The target is a bacterial GATA-type domain-containing protein, or possibly one domain of it.

Target sequence: MCWGIECNNGWYELLSSVCWRIFQHEKNIADRVRIRNENNKENDQSDLEYIPVKFDQIKEKFGGLRIYYSGGDDYVEGVVGMAEEYSYKVCEVCGNSGKPNKGGWITTLCNNCRNKDEKWIPPEFPG

Starting nanobody, numbered sequentially along the chain: QVQLQESGGGLVQAGGSLRLSCAASGTSDYIFYTGWYRQAPGKEREFVATIFAYDLTIYADSVKGRFTISRDNAKNTVYLQMNSLKPEDTAVYYCAVLTTPLASPDETKKYWGQGTQVTVSS

Backbone model:
């Protein structure tokens, strides 16, 4: 399923970074298990019990990015938590520096997006 | 070395549909990112849609609700389903891929296809 329709494209870089870090983390775990099996060596139990991340929902909630997932471990929790906390500094619409408004319906926007129609300008490639 | 084979372009009337395919070959590396970009005559190349790890997808605002990106991992192929096509969707559509080399997990490689023409008549 795509992004969950409840947030704008401005958080693209945060989500790309989250996916990249979790992918590398999970690849490292899988490689460790495979290599130790091939060499007839014992694995750490935590590696064997690891459940890969599955994203359930990604949305905006009270001005911040919220990522709901199953699986993972403390490493994944840290990656997700960092991204969710940092989202309060990132305009949801354009990806430039932003901040939450006070009172009413809370959104995290830059001044330009709060007062104008701004568009997210995607990078040529994530990076 | 990754080779990208794009297909599915053509001429279609406004309101019609096309499905583009981007088939990747020549690598055992996991493909982290596959994206579609387009370039109309006299304009700069612009982002259309991407699919990355965990099947997360992002769309340009101009195509949300009309275009759907998807992946078939068994065929190492990414699709762009384009519905409700408009004359302003006329462009050469490019597939782009990033990979992660197994020997250097922090290093990524970027590849572009040759492009496929989409023409939407009014």
């Amino acid at each position: 399923m795509c992004w969950g329709i409840e947030c704008n494209n401005g958080w693209y870089e945060l989500l790309s970074s989250v996916c990249w870090r979790i992918f590398q983390h999970e690849k490292n775990i899988a490689d460790r298990v495979r290599i130790r099996n091939e060499n007839n060596k014992e694995n750490d139990q935590s590696d064997l019990e690891y459940i890969p991340v599955k994203f359930d929902q990604i949305k905006e909630k009270f001005g911040g990015l919220r990522i709901y997932y199953s699986g993972g471990d403390d490493y994944v929790e840290g990656v997700v938590g960092m991204a969710e906390e940092y989202s309060y500094k990132v305009c949801e619409v354009c990806g430039n520096s932003g901040k939450p408004n006070k009172g009413g319906w809370i959104t995290t926007l830059c001044n330009n997006c709060r007062n104008k129609d701004e568009k997210w300008i995607p990078p040529e490639f994530p990076g | 070395q990754v080779q990208l084979q794009e297909s599915g372009g053509g001429l279609v009337q406004a309101g019609g549909s096309l499905r583009l395919s981007c088939a990747a070959s020549g690598t055992s590396d996991y493909i982290f990112y596959t994206g579609w970009y387009r370039q109309a005559p006299g304009k700069e190349r612009e982002f259309v849609a991407t699919i990355f790890a965990y099947d997360l997808t992002i769309y340009a605002d101009s195509v949300k609700g009309r275009f759907t990106i998807s992946r078939d991992n068994a065929k190492n192929t990414v699709y762009l389903q384009m519905n409700s096509l408009k004359p302003e969707d006329t462009a050469v559509y490019y597939c782009a891929v990033l990979t992660t080399p197994l020997a250097s997990p922090d290093e990524t490689k970027k590849y572009w296809g040759q492009g496929t023409q989409v023409t939407v008549s009014s």

None of these binders has been made or assayed, so every structure and every effect on binding is a prediction.

The first step mutates phenylalanine 52 to tyrosine, isoleucine 58 to leucine and tyrosine 59 to tryptophan, all in CDR2, and the modelled interface deteriorates. Phe52 lies against the target's helical residues Tyr12, Ser16 and Cys19, whereas Tyr52 keeps only Ser16 and reaches Pro126. Leu58 adds the target's Asn9 and Pro123, and Trp59 preserves a backbone hydrogen bond to Asn9, but the binder's Leu56 loses the target's Phe55 and Ile58 while gaining Leu15. The added hydroxyl at 52 may suit this snug site poorly, though the mutations cannot be separated. The starting design remains the running best.

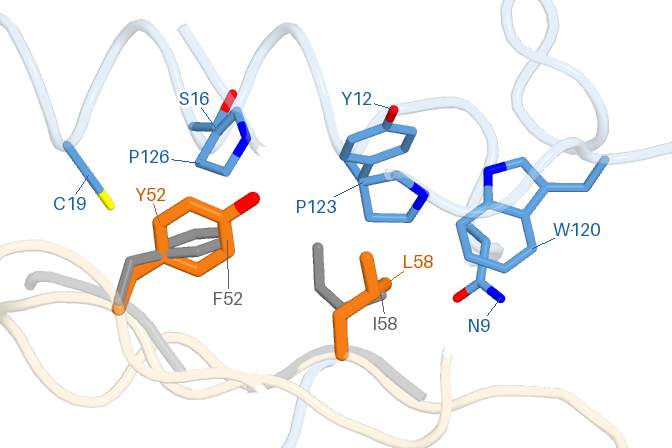
Leucine 58 and tyrosine 52 near the target's Tyr12, Ser16 and Cys19, with old side chains gray, new ones orange and target residues blue. Only one of the repeated predictions is pictured each time, with dashes for its possible hydrogen bonds; only those that persist from model to model count as bonds in the text.

With leucine 98 to valine in CDR3, the modelled interface improves. Leucine rests on Phe125 and Pro126 in the target's C-terminal loop, while the shorter valine only grazes Pro126. Elsewhere, the binder's Tyr54 gains a hydrogen bond to the backbone of the target's Ile22 and its Thr100 meets Lys27, although Phe52 leaves Cys19 and Leu56 leaves Phe55. These mixed changes do not clearly explain the gain. Val98 is carried forward.

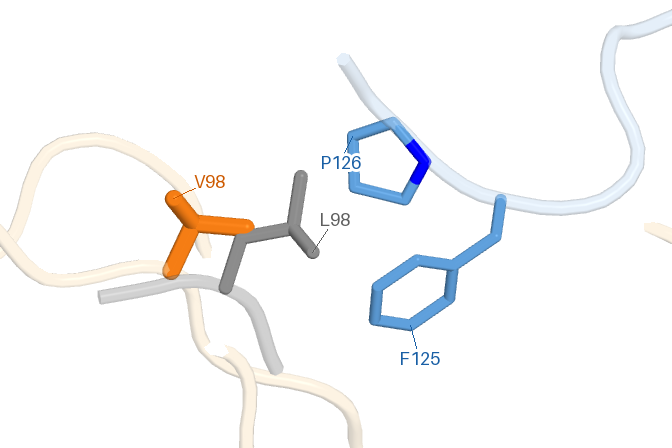
Leucine 98 to valine, beside the target's Phe125 and Pro126.

Next come isoleucine 58 to alanine and proline 105 to valine, and the modelled interface deteriorates sharply. In the running best, the binder's Ile58 covers the target's Ile5 and Tyr12; alanine reaches only Tyr12. In CDR3, Val105 trades proline's backbone hydrogen bond to the target's Gln24 for packing on Trp20. Stripping hydrophobic bulk from position 58 is a plausible cause, but is not tested alone. Both mutations are dropped.

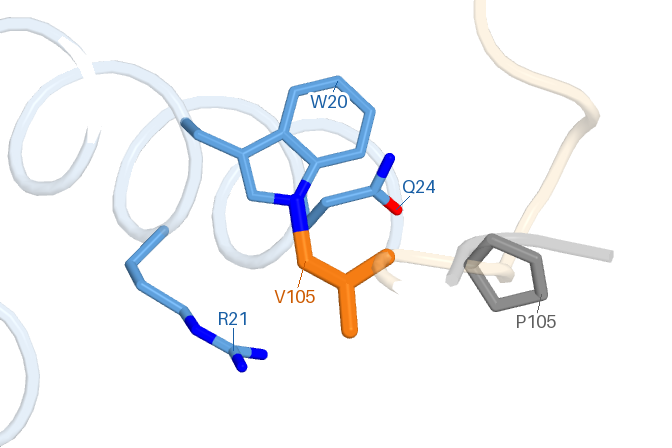
Proline 105 to valine near the target's Trp20, Arg21 and Gln24, with the old binder overlaid on the new pose.

The modelled interface deteriorates steeply under tyrosine 30 to tryptophan and tyrosine 59 to histidine. Tyr30, in CDR1, lies on the target's Phe23 and Lys27 and hydrogen-bonds to Asp31. The pose shifts, and Trp30 takes over Cys19, Trp20 and Phe23, the very residues that the binder's Phe32 loses. His59 no longer holds the backbone hydrogen bond to the target's Asn9. The larger ring seems to displace a well-seated neighbour, though either mutation could drive the shift. Neither is kept.

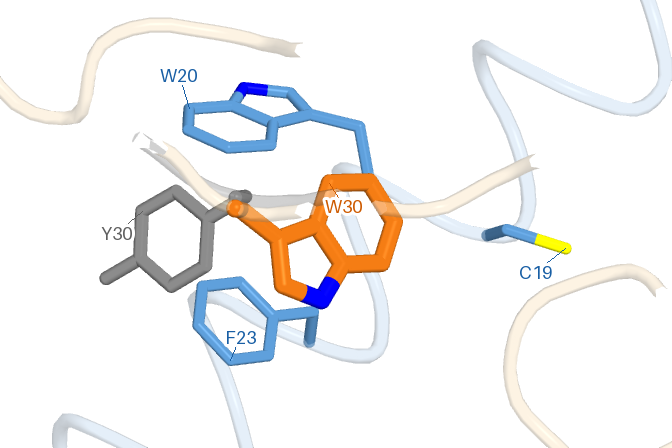
Tyrosine 30 to tryptophan by the target's Cys19, Trp20 and Phe23, with the old binder overlaid on the new pose.

Pairing tyrosine 33 to threonine in CDR1 with alanine 53 to tyrosine in CDR2 improves the modelled interface. Each keeps its target partner, Pro126 for position 33 and Phe23 for position 53. The main change is at framework Tyr37, which now packs on the target's Pro126 and hydrogen-bonds to the backbone of Pro123 and Phe125, while hydrogen bonds from the binder's Tyr54 and Asp61 lapse. A smaller residue at 33 may let the target's tail settle against the framework, and a ring at 53 may cover Phe23 better. The pair joins the running best.

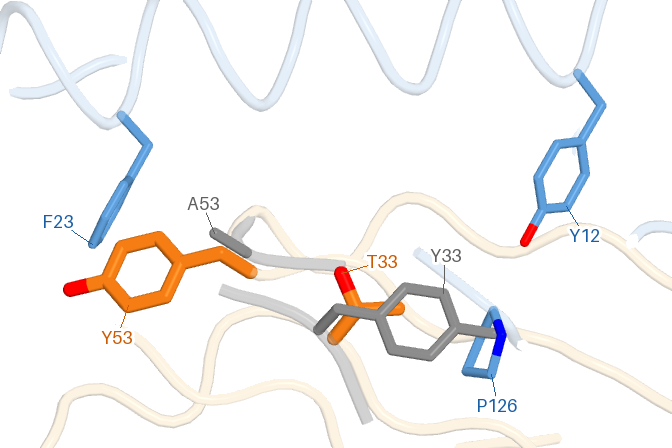
Tyrosine 33 to threonine and alanine 53 to tyrosine, with the target's Tyr12, Phe23 and Pro126.

When glycine 35 to glutamate accompanies threonine 108 to arginine, the modelled interface deteriorates. Gly35 just brushes the target's Pro126, and Glu35 brushes Tyr12 instead; Arg108 stays on Trp20. The binder's Thr33 loses Pro126, and Tyr37 loses both its bond to Pro123 and its packing on Glu124. Because the losses flank position 35, a charged side chain there may crowd the tail, although arginine could contribute. Both are discarded.

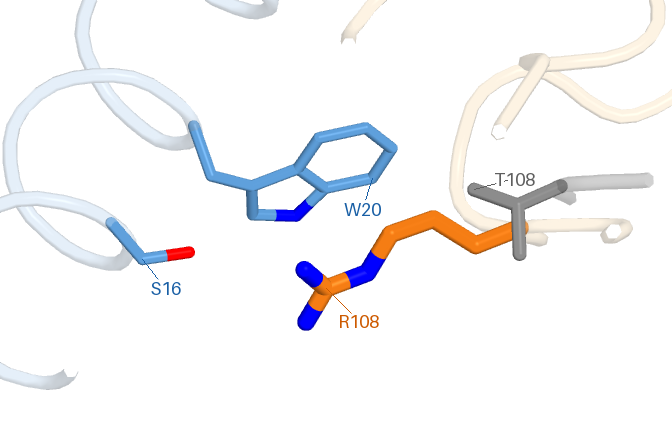
Threonine 108 to arginine, near the target's Ser16 and Trp20.

Leucine 102 to tryptophan and threonine 108 to tyrosine, both in CDR3, leave the modelled interface about the same. Position 102 exchanges a backbone hydrogen bond to the target's Lys27 for packing on Arg34, Tyr108 remains on Trp20, and the binder's Asp106 gains a backbone bond to Gln24. The larger rings appear to fit without net benefit, and are not retained.

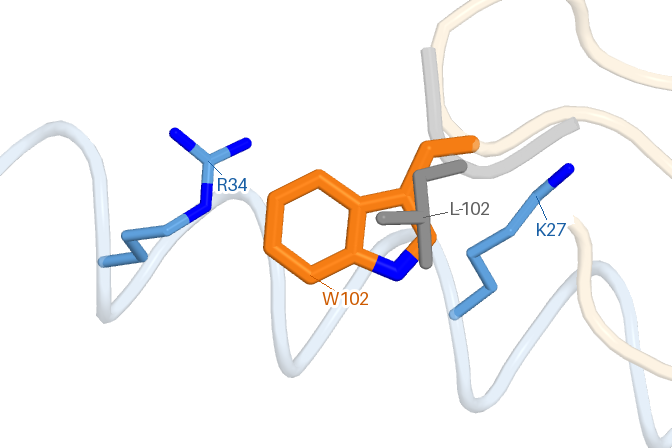
Leucine 102 to tryptophan, with the target's Lys27 and Arg34.

The following step combines aspartate 55 to glycine, isoleucine 58 to phenylalanine and threonine 100 to valine, and the modelled interface improves. Asp55 has no lasting contact, whereas Gly55 lightly touches the target's Cys2 and Trp3. Phe58 adds Leu15 to Ile5 and Tyr12, and Val100 adds Lys27 to Trp20 and Phe23. The binder's Ile51 also reaches the target's Cys2, and Thr33 and Phe52 reach Gly127, while Phe47 leaves Tyr12. Replacing polar groups and extending nonpolar coverage probably suits these hydrophobic surfaces, but no single mutation can claim the gain. All three are carried forward.

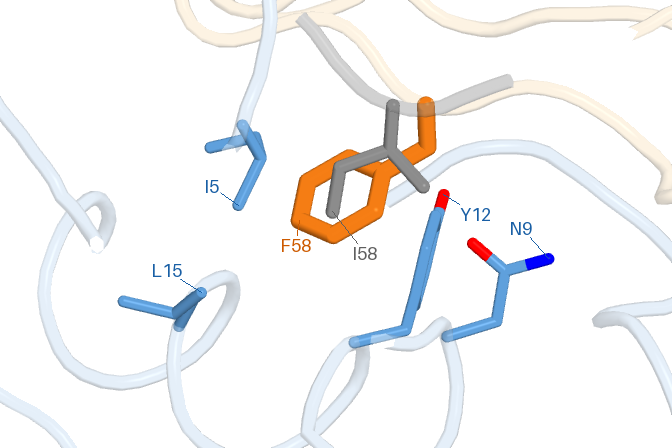
Isoleucine 58 to phenylalanine, among the target's Ile5, Asn9, Tyr12 and Leu15.

After proline 101 to glycine, the modelled interface holds steady. Either residue only skims the target's Lys27, so proline's rigidity seems unimportant here. The running best stands.

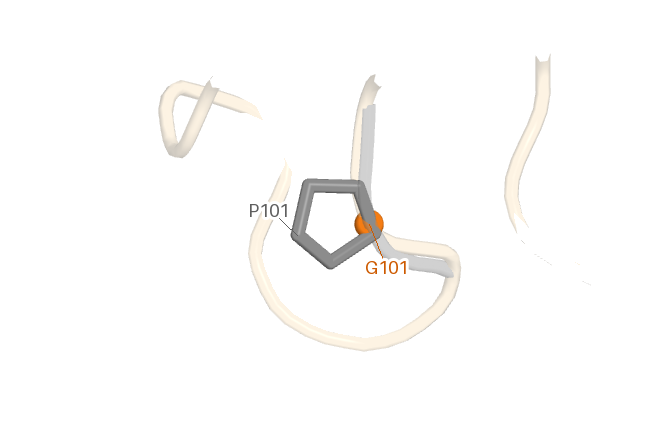
Proline 101 to glycine, with no target residue close enough to draw.

Alanine 103 to serine makes no real difference to the modelled interface. This CDR3 position has no stable target contact either way, so the hydroxyl finds no partner there. Alanine stays.

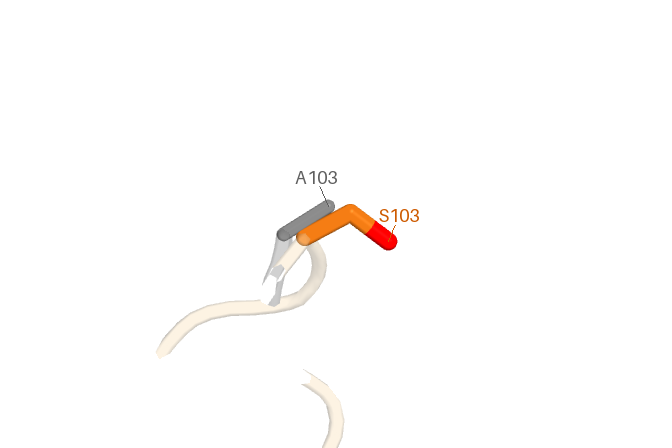
Alanine 103 to serine, with no target residue in drawing range.

The modelled interface stays level with threonine 99 to valine. Neither side chain engages the target consistently, and the binder's Ile51 and Asp106 release Cys2 and Gln24 at no evident cost. Threonine is retained.

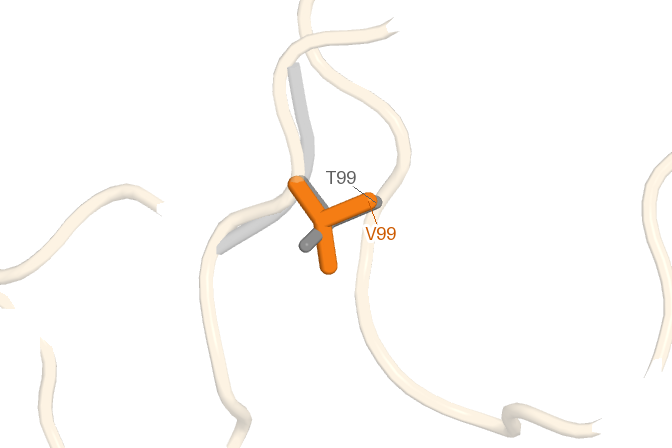
Threonine 99 to valine, with no target residue near enough to show.

For lysine 110 to arginine, the modelled interface is essentially unchanged. Both long, basic side chains lie on the target's Phe125, presumably in similar ways, although the binder's Tyr37 and Ile51 lose packing on Pro123 and Cys2. Lysine remains.

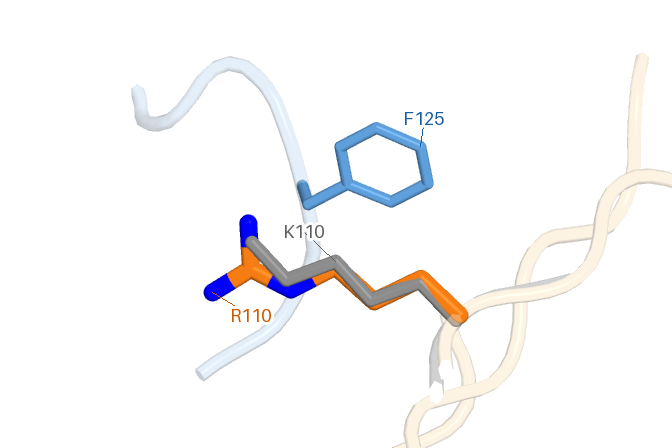
Lysine 110 to arginine, beside the target's Phe125.

Changing aspartate 106 to histidine neither improves nor weakens the modelled interface. A hydrogen bond to the target's Gln24 gives way to glancing contact with Trp20 and Gln24, suggesting that the bond is worth little. Histidine is not adopted.

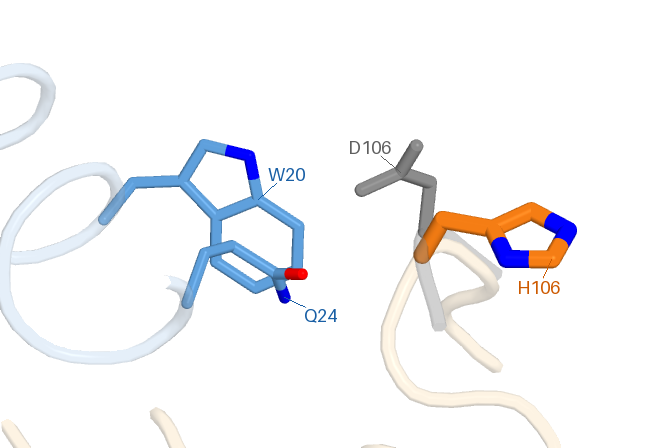
Aspartate 106 to histidine, near the target's Trp20 and Gln24.

With proline 105 to tyrosine, the modelled interface is much as before. The binder's hydrogen bonds from 105 and 106 to the target's Gln24 both disappear, while Ser104 gains a backbone bond to Lys27. This tolerance points toward Ala58 in the earlier sharp decline, though valine at 105 might behave differently. Proline stays.

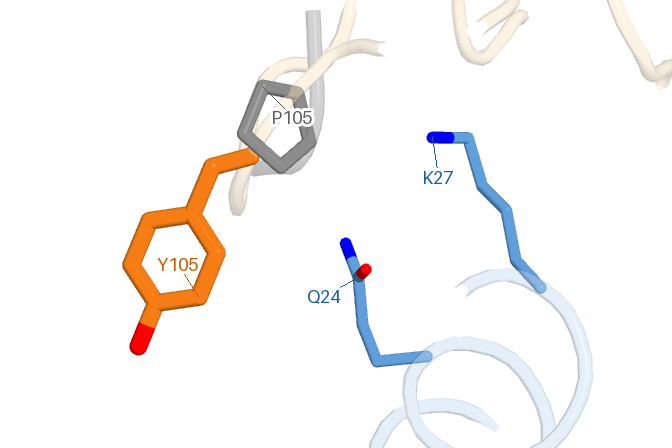
Proline 105 to tyrosine, with the target's Gln24 and Lys27.

Valine 98 to leucine, together with threonine 99 to valine, leaves the modelled interface where it was. Both residues at 98 now rest on the target's Phe125, position 99 stays out of contact, and the binder's Asp106 lets go of Gln24. Valine's earlier advantage may therefore depend on the surrounding sequence. Neither mutation is kept.

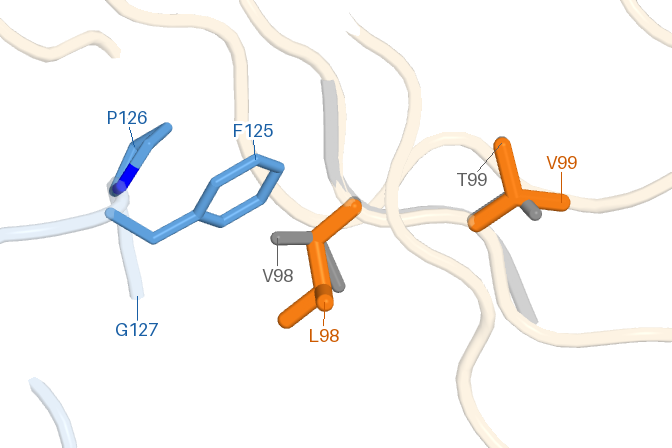
Valine 98 to leucine and threonine 99 to valine, by the target's Phe125, Pro126 and Gly127.

Aspartate 106 to lysine has no appreciable effect on the modelled interface. Lysine gives up the hydrogen bond to the target's Gln24 and merely grazes that residue and Trp20. Charge appears to matter little here, and aspartate remains.

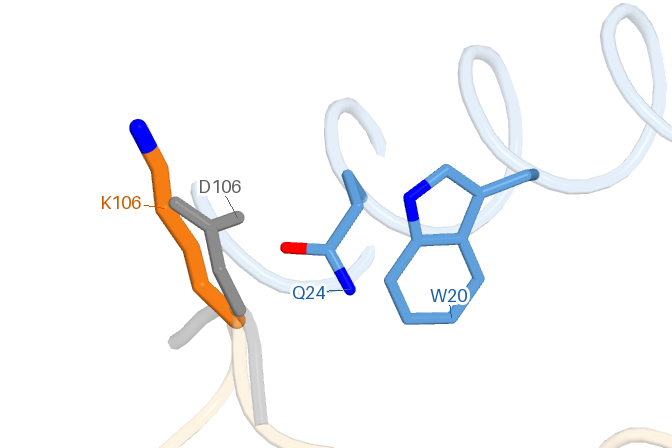
Aspartate 106 to lysine, near the target's Trp20 and Gln24.

Under valine 98 to leucine, proline 101 to glycine and alanine 103 to serine, the modelled interface is about unchanged. Leu98 keeps the target's Phe125, Gly101 skims Lys27 and Ser103 finds no steady partner. The binder's Val100 loses Lys27 and Asp106 loses Gln24, so both contacts seem dispensable. The running best is unaltered.

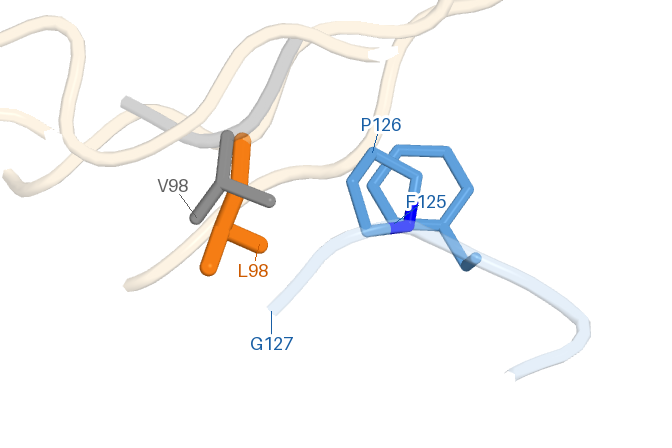
Valine 98 to leucine, beside the target's Phe125, Pro126 and Gly127.

The best design overall carries Thr33, Tyr53, Gly55, Phe58, Val98 and Val100, and its confidently modelled interface improves greatly on the starting one.

Final sequence: QVQLQESGGGLVQAGGSLRLSCAASGTSDYIFTTGWYRQAPGKEREFVATIFYYGLTFYADSVKGRFTISRDNAKNTVYLQMNSLKPEDTAVYYCAVVTVPLASPDETKKYWGQGTQVTVSS

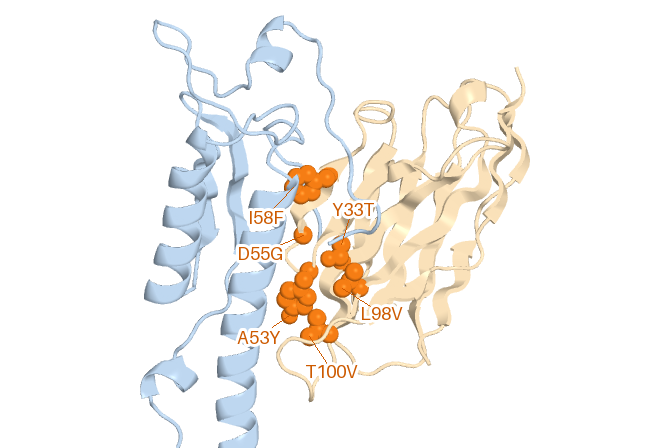
The final complex, with the target pale blue, the binder pale orange and side chains that differ from the start as orange spheres.

The predictions favor aromatic and aliphatic coverage of the target's helical face. The binder's Tyr30, Phe32, Tyr53 and Val100 gather around the target's Phe23 and Trp20, while Phe52 spans Tyr12, Ser16 and Cys19. Tyr54 packs along the same helix and hydrogen-bonds to Glu26. Leu56 and a large hydrophobic residue at 58 cover the target's Ile5 and Leu15, and the backbone of Tyr59 holds Asn9.

The target's C-terminal loop appears to want room against the framework. Small residues at the binder's 33 and 35 go with Tyr37 bonding to that loop's backbone, while Phe47 covers Trp120 and Pro122, and Ala96, valine or leucine at 98, lysine or arginine at 110, and Trp112 surround Phe125.

The predictions discourage alanine at 58, tryptophan at 30, tyrosine at 52, glutamate at 35 and replacing Tyr59, although each is seen only alongside other mutations. The substitutions tried at 99, 101 to 103 and 106, like tyrosine at 105, are tolerated but bring no predicted gain in binding.